Engineer: A tryptophan sits among the strands that form this site on our target, the tail terminator.

The target sequence is: MSTPAEEGYNTRLITGVGQLLDDEGIGVFATTGTYAADAWAVFIGLTPDQPDRAITLMTYPVEDTDLTSMITGLQVRFRGQRDPREVENTSDAVYNLLHMREHYRLNDVPVNLSWRQSGAWMGQDQNQRIERVENFYLRTERESPHLKL

The starting minibinder, 70 residues long, is: SRVVELKVSEDVGVEPLPGESFSSRFLASPPVQRRVLAQYGLRFEDVDELGAYRDPETGEYVLRVEFKDR

Modelled complex:
Amino acid sequence: MSTPAEEGYNTRLITGVGQLLDDEGIGVFATTGTYAADAWAVFIGLTPDQPDRAITLMTYPVEDTDLTSMITGLQVRFRGQRDPREVENTSDAVYNLLHMREHYRLNDVPVNLSWRQSGAWMGQDQNQRIERVENFYLRTERESPHLKL
Amino acid sequence: SRVVELKVSEDVGVEPLPGESFSSRFLASPPVQRRVLAQYGLRFEDVDELGAYRDPETGEYVLRVEFKDR
């Protein structure tokens, strides 16, 4: 059974996160390549070398059962310049947006609850850009042909 | 909060990108973190904060794990 034009669950979820960050003014998502000087650019997967200020999103499986209720992991990776406070402030903004948030939708994927699971300081890169990661768990409802309600 | 330090082999299945350290790639890899923690009988769900360091004297990688309060 194939629907080649249809976005998959993980794509819908992660683009929903990107759009939410944009809607809330935390980052800029899905632009054609121009960013304001002080903007945090939102990417999916890998972080480009520019701009310096970047939020990169990635999902991973946490709980897959025979039920439509699932947990998907969301990694939010923050790269800033030399001052760790801008990274701390931006990661705090994402924490405030997602931690213990109930009953919302990400690109039409229902999220019943999301919460911070763990974090890490990743150090700095060769250009002394500081990185931090925050991991969130998202309890969602996913429709799939063989799952039960 | 409780803290432990664990030895981590470089061959735990992470492949750093060009210019990326092993420690950074490991800290960006939750499935690998979960597997390493399980080898020591530790639950990933109990983790609050992670760090990864290379011991300069031995060359071994150390995973620092800070657990959530109970």

Analyst: Every structure and effect on binding here is a computed prediction, presumably a reasonable guess, but not a measurement.

Engineer: In the binder's loops, Gly19 has no lasting target contact, while Phe44 rests against target Gln117 and hydrogen-bonds to it through the backbone. Say whether Gly19Asn/Phe44Met raises binding.

Analyst: It is predicted to, and both changes stay. Met44 keeps the hydrogen bond without the packing, and Asn19 finds no partner. Binder Ser24 loses a hydrogen bond to target Met122, and binder Leu27 leaves target Ala120. Binder Arg25 no longer sits near target Arg77, which may relieve repulsion, but neither change can be credited alone.

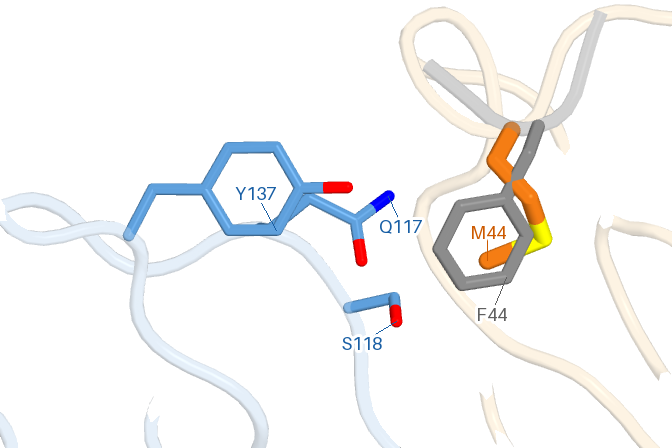
Phe44Met near target Gln117, Ser118 and Tyr137, with the old side chain gray, the new orange and target residues blue. Here and below, any dashes link polar atoms that lie close in one sampled model; only those that persist from model to model count as bonds in the text.

Engineer: In the binder's first helix, Ser23 has no steady partner and Ser24 grazes target Met122. How does Ser23Glu/Ser24Thr affect recognition?

Analyst: Predicted recognition improves, so both carry forward. Thr24 settles against Met122, perhaps through its extra methyl, while Glu23 stays free. Binder Leu27 regains target Ala120, and binder Glu20 pairs with target Arg77, though near the like-charged target Glu131. Either change could be responsible.

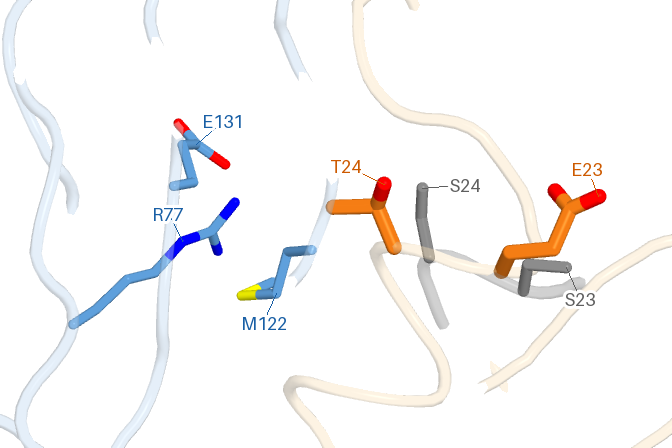
Ser23Glu/Ser24Thr with target Arg77, Met122 and Glu131.

Engineer: That helix's Leu27 lies against target Ala120 and Met122, and Leu50, on the binder's second strand, bonds backbone to backbone with target Gly119. Does Leu27Met/Leu50Ala make a better binder?

Analyst: No, a far worse one in the prediction, with no reliable placement on the target. Alanine can still make backbone bonds, so I suspect disturbed side-chain packing at one or both positions.

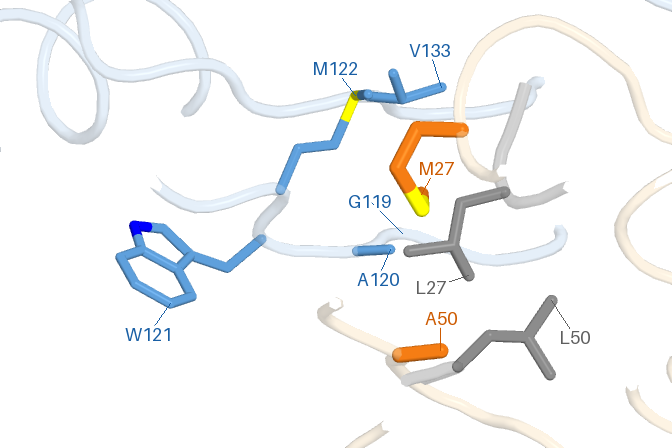
Leu27Met/Leu50Ala with target Gly119, Ala120, Trp121 and Met122.

Engineer: Binder Leu17, in a loop, has no stable target contact. How's binding affected by Leu17Ser?

Analyst: Positively, as modelled, and this becomes the best design so far. Ser17 doesn't engage the target either, so contacts don't explain the gain. A small polar residue may simply suit this loop.

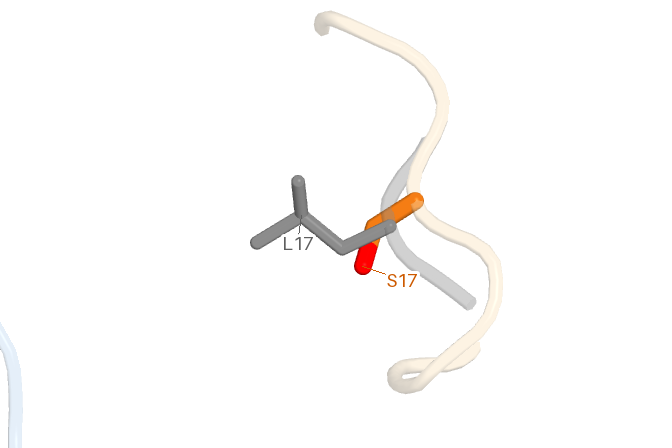
Leu17Ser, with no target residue near enough to draw.

Engineer: On the binder's second strand, Glu49 forms salt bridges with target Arg116 and Arg132, beside Leu50's bond to target Gly119. Would you call Glu49His/Leu50His stronger or weaker?

Analyst: Much weaker, by prediction, with no trustworthy bound arrangement. Mostly neutral histidine probably cannot replace a carboxylate between two arginines, though losing the leucine may also matter.

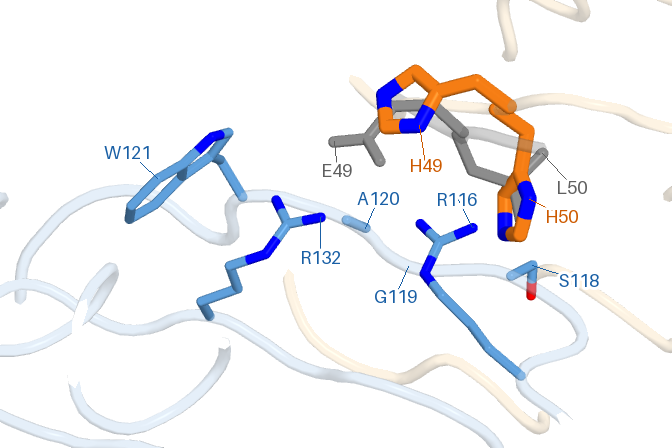
Glu49His/Leu50His laid onto the earlier design's pose, with target Arg116, Gly119 and Arg132.

Engineer: Pro30, in the binder's second helix, rests on target Tyr60. The binder's strand residue Asp48 makes a salt bridge with target Arg116 and backbone bonds with it and Gly119. Say whether Pro30Leu/Asp48Glu raises binding.

Analyst: It doesn't; predicted binding drops sharply, and the docking is uncertain. Glutamate keeps the charge, so its extra length or the loss of proline's ring could be the cause.

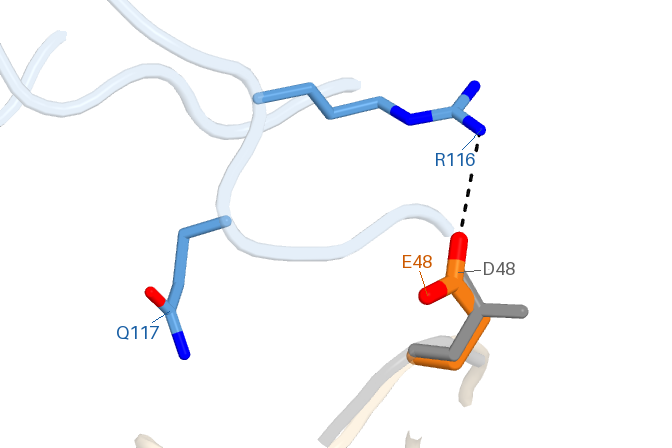
Asp48Glu with target Arg116 and Gln117.

Engineer: Help me understand what Glu49Thr does to recognition, given that glutamate's bridges to target Arg116 and Arg132.

Analyst: Modelled recognition suffers badly. The binder shifts, and Thr49 holds no steady contact. Binder Asp48 also loses its bonds to Arg116, and binder Leu27 leaves target Ala120. The glutamate seems to keep the wider interface aligned.

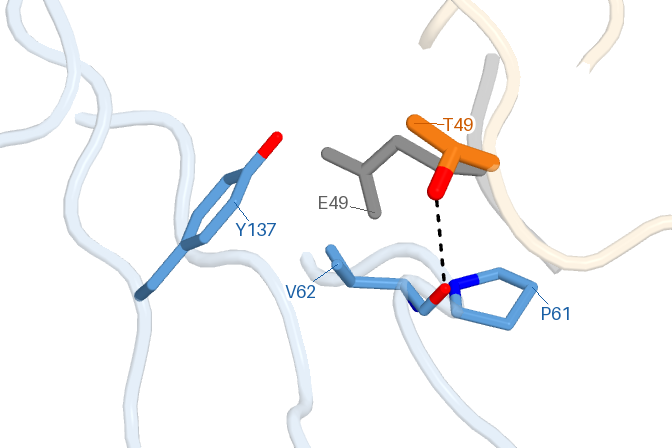
Glu49Thr, with the old binder laid onto the new pose, and target Pro61, Val62 and Tyr137.

Engineer: Does Leu27Tyr, replacing the leucine against target Ala120 and Met122, make a better binder?

Analyst: No, it's expected to be far worse, and no convincing complex emerges. A bulky ring with a hydroxyl may not fit this small nonpolar patch.

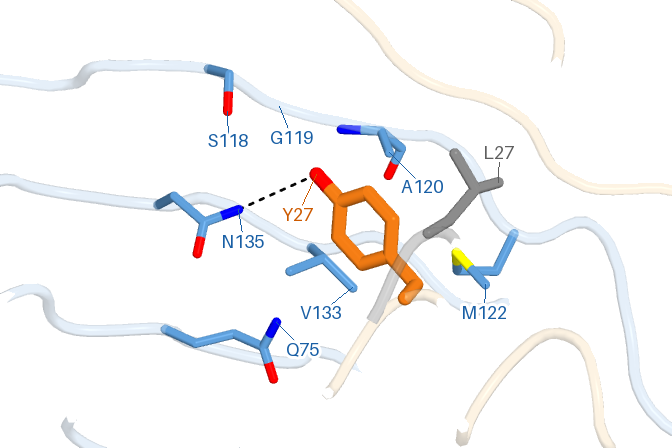
Leu27Tyr with target Gln75, Ala120, Met122 and Val133.

Engineer: In the best design so far, loop residue Met44 both packs against and backbone-bonds to target Gln117, while binder Val47 brushes target Gln117 and Ser118. How's binding affected by Met44Tyr/Val47Gln?

Analyst: Very negatively, in the prediction. Gln47 sits against Ser118, but Tyr44 only skims target Tyr60, Gln117 and Tyr137, and binder Arg34 loses its hydrogen bond to Tyr137. The new contact apparently cannot repay those losses.

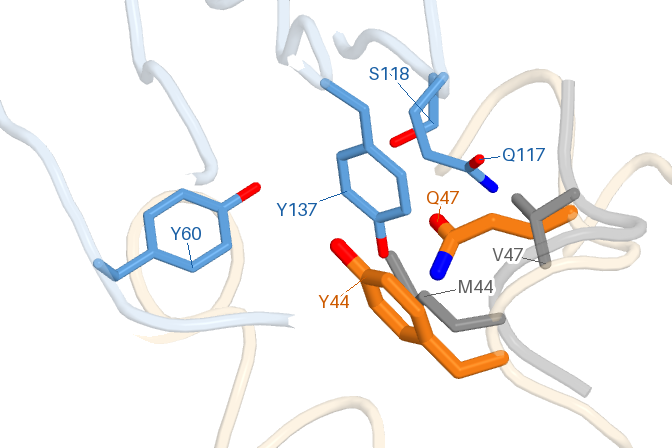
Met44Tyr/Val47Gln with target Tyr60, Gln117, Ser118 and Tyr137.

Engineer: Binder Leu27 covers target Ala120 and Met122, and Arg34, in the second helix, bonds to target Tyr137. Would Leu27Ile/Arg34Asp be stronger or weaker?

Analyst: Far weaker, as computed, and the candidate has no dependable position. Isoleucine branches closer to the backbone and may fit poorly, while aspartate reverses the charge and may not reach Tyr137. Their effects can't be separated.

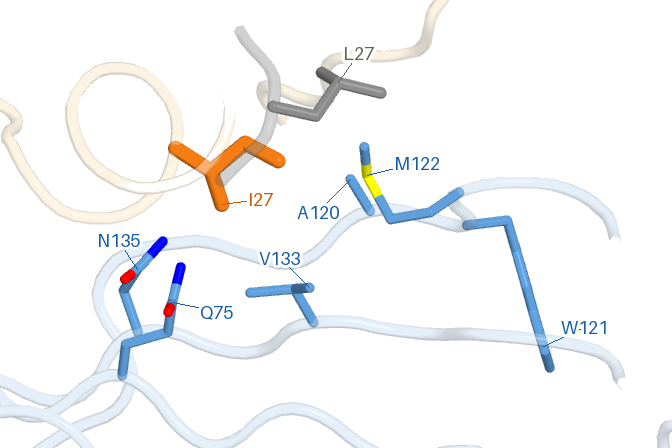
Leu27Ile with target Ala120, Met122 and Val133.

Engineer: Say whether Leu27Met alone, at that same patch of target Ala120 and Met122, raises binding.

Analyst: It doesn't; it lowers predicted binding. Met27 still covers both, but binder Ala28 loses its backbone hydrogen bond to target Gln75, perhaps because the longer chain reseats the helix. The loss is milder than with Leu27Met/Leu50Ala, suggesting Leu50Ala adds harm there.

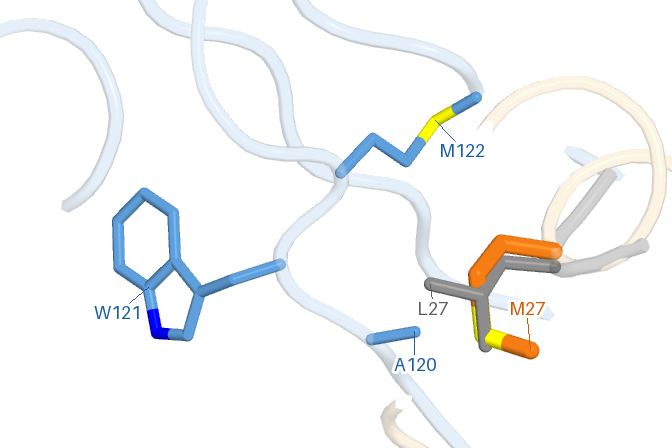
Leu27Met with target Ala120, Trp121 and Met122.

Engineer: Binder Asp48 holds target Arg116 and Gly119, and its neighbour Glu49 bridges target Arg116 and Arg132. Does Asp48Tyr/Glu49Asp make a better binder?

Analyst: No, a much worse one by prediction, without a credible binding mode. Removing one acid and shortening the other probably leaves the arginines poorly matched.

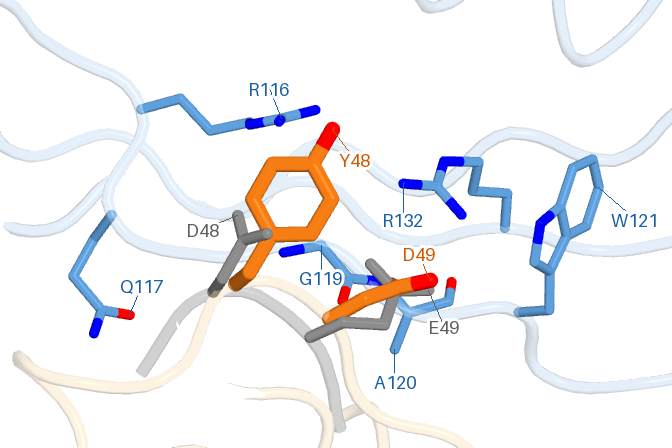
Asp48Tyr/Glu49Asp with target Arg116, Gly119 and Arg132.

Engineer: How's binding affected by Glu49Arg, where the glutamate pairs with those two target arginines?

Analyst: The predicted effect is strongly negative, and the binder's placement is unresolved. A positive side chain there likely turns attraction into repulsion.

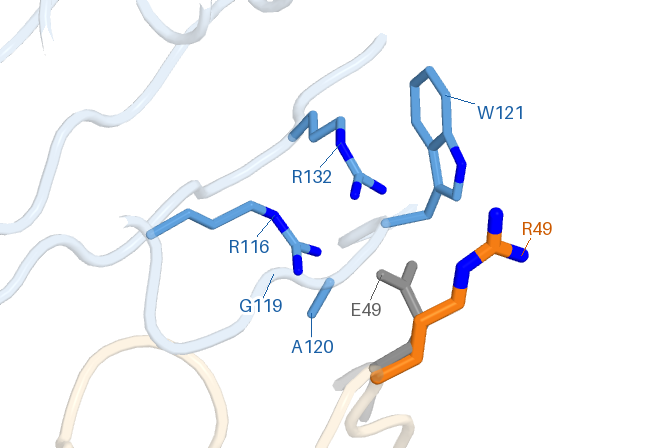
Glu49Arg laid onto the earlier design's pose, with target Arg116, Trp121 and Arg132.

Engineer: Binder Thr24 now only grazes target Arg77 and Met122, while binder Glu49 has its salt bridges. Is Thr24Ser/Glu49Leu stronger or weaker?

Analyst: Much weaker, as modelled, with no clear docking. Leucine offers the arginines no charge, a plausible cause, though the return to serine may contribute.

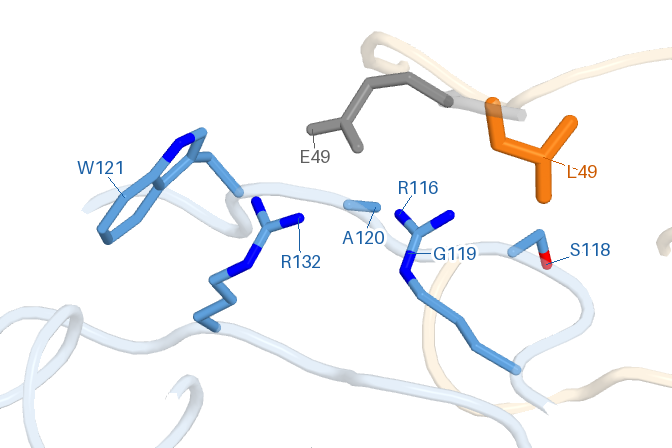
Glu49Leu laid onto the earlier design's pose, with target Arg116, Trp121 and Arg132.

Engineer: Binder Pro30 leans on target Tyr60. Say whether Pro30Val raises binding.

Analyst: It doesn't; expected binding falls steeply. Val30 still meets Tyr60, so the contacts leave this unexplained. Proline's constrained backbone may help shape the second helix.

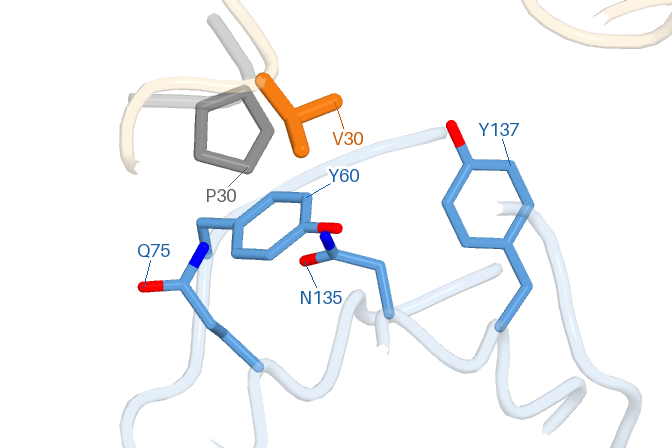
Pro30Val with target Tyr60, Gln75, Asn135 and Tyr137.

Engineer: The binder's loop residue Glu20 pairs with target Arg77 near target Glu131, and binder Asp48 holds target Arg116 and Gly119. What does Glu20Tyr/Asp48Ser do to recognition?

Analyst: Predicted recognition suffers greatly, and no reliable complex appears. Giving up both acids' salt bridges probably outweighs any relief from repulsion by Glu131.

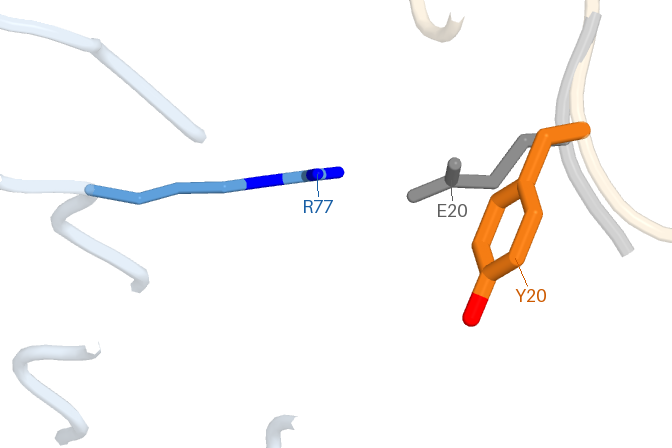
Glu20Tyr laid onto the earlier design's pose, with target Arg77.

Engineer: Binder Glu45, in a loop, lightly touches target Gln117 and Tyr137, and binder Glu49 spans target Arg116 and Arg132. Does Glu45Ser/Glu49Asp make a better binder?

Analyst: No, it's computed to be far worse, with its position in doubt. Aspartate keeps the charge but may lack the reach, although no candidate isolates that change.

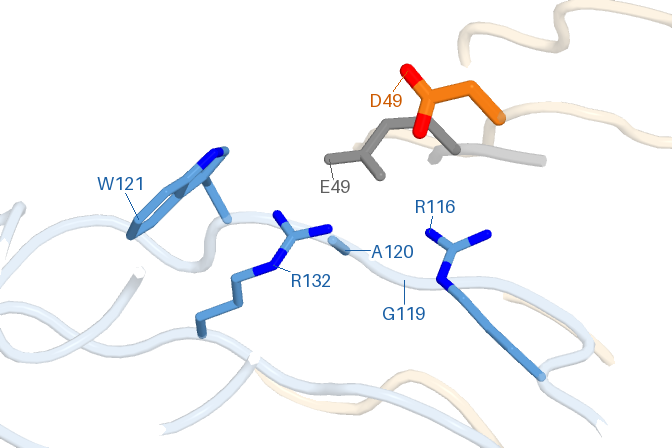
Glu49Asp laid onto the earlier design's pose, with target Arg116, Trp121 and Arg132.

Engineer: Which design is best overall?

Analyst: The one carrying Leu17Ser/Gly19Asn/Ser23Glu/Ser24Thr/Phe44Met, predicted to bind far better than the start.

Its sequence is: SRVVELKVSEDVGVEPSPNESFETRFLASPPVQRRVLAQYGLRMEDVDELGAYRDPETGEYVLRVEFKDR

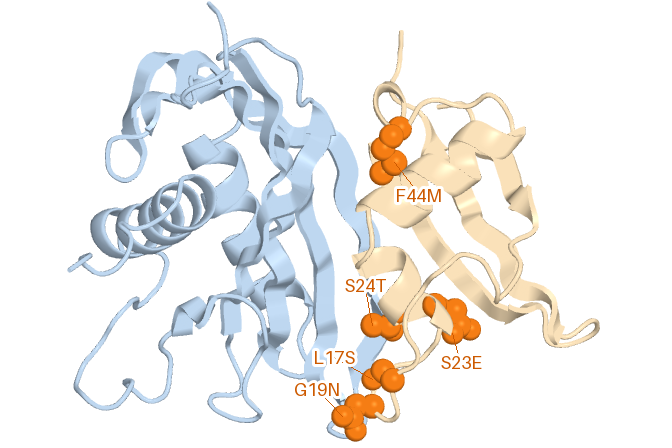
The whole final complex, target pale blue and binder pale orange, with side chains that differ from the start as orange spheres.

Engineer: So what does this target want from a binder?

Analyst: The predictions favor a strand whose Asp48 and Leu50 backbones pair with target Gly119, with acids facing the target's arginines: Asp48 toward Arg116, and Glu49 toward Arg116 and Arg132. They favor leucine at binder position 27, against target Ala120 and Met122, and proline at 30, against target Tyr60.

Around these, binder Glu20 pairs with target Arg77, and hydrogen bonds link binder Ala28 to target Gln75, binder Arg34 to target Tyr137, and binder Met44 and Lys68 to target Gln117. The predicted gains come at the rim or away from the interface. Avoid neutralizing or reversing Glu49's charge, be wary of altering either strand acid's length, and don't assume another nonpolar side chain can replace Leu27 or Pro30.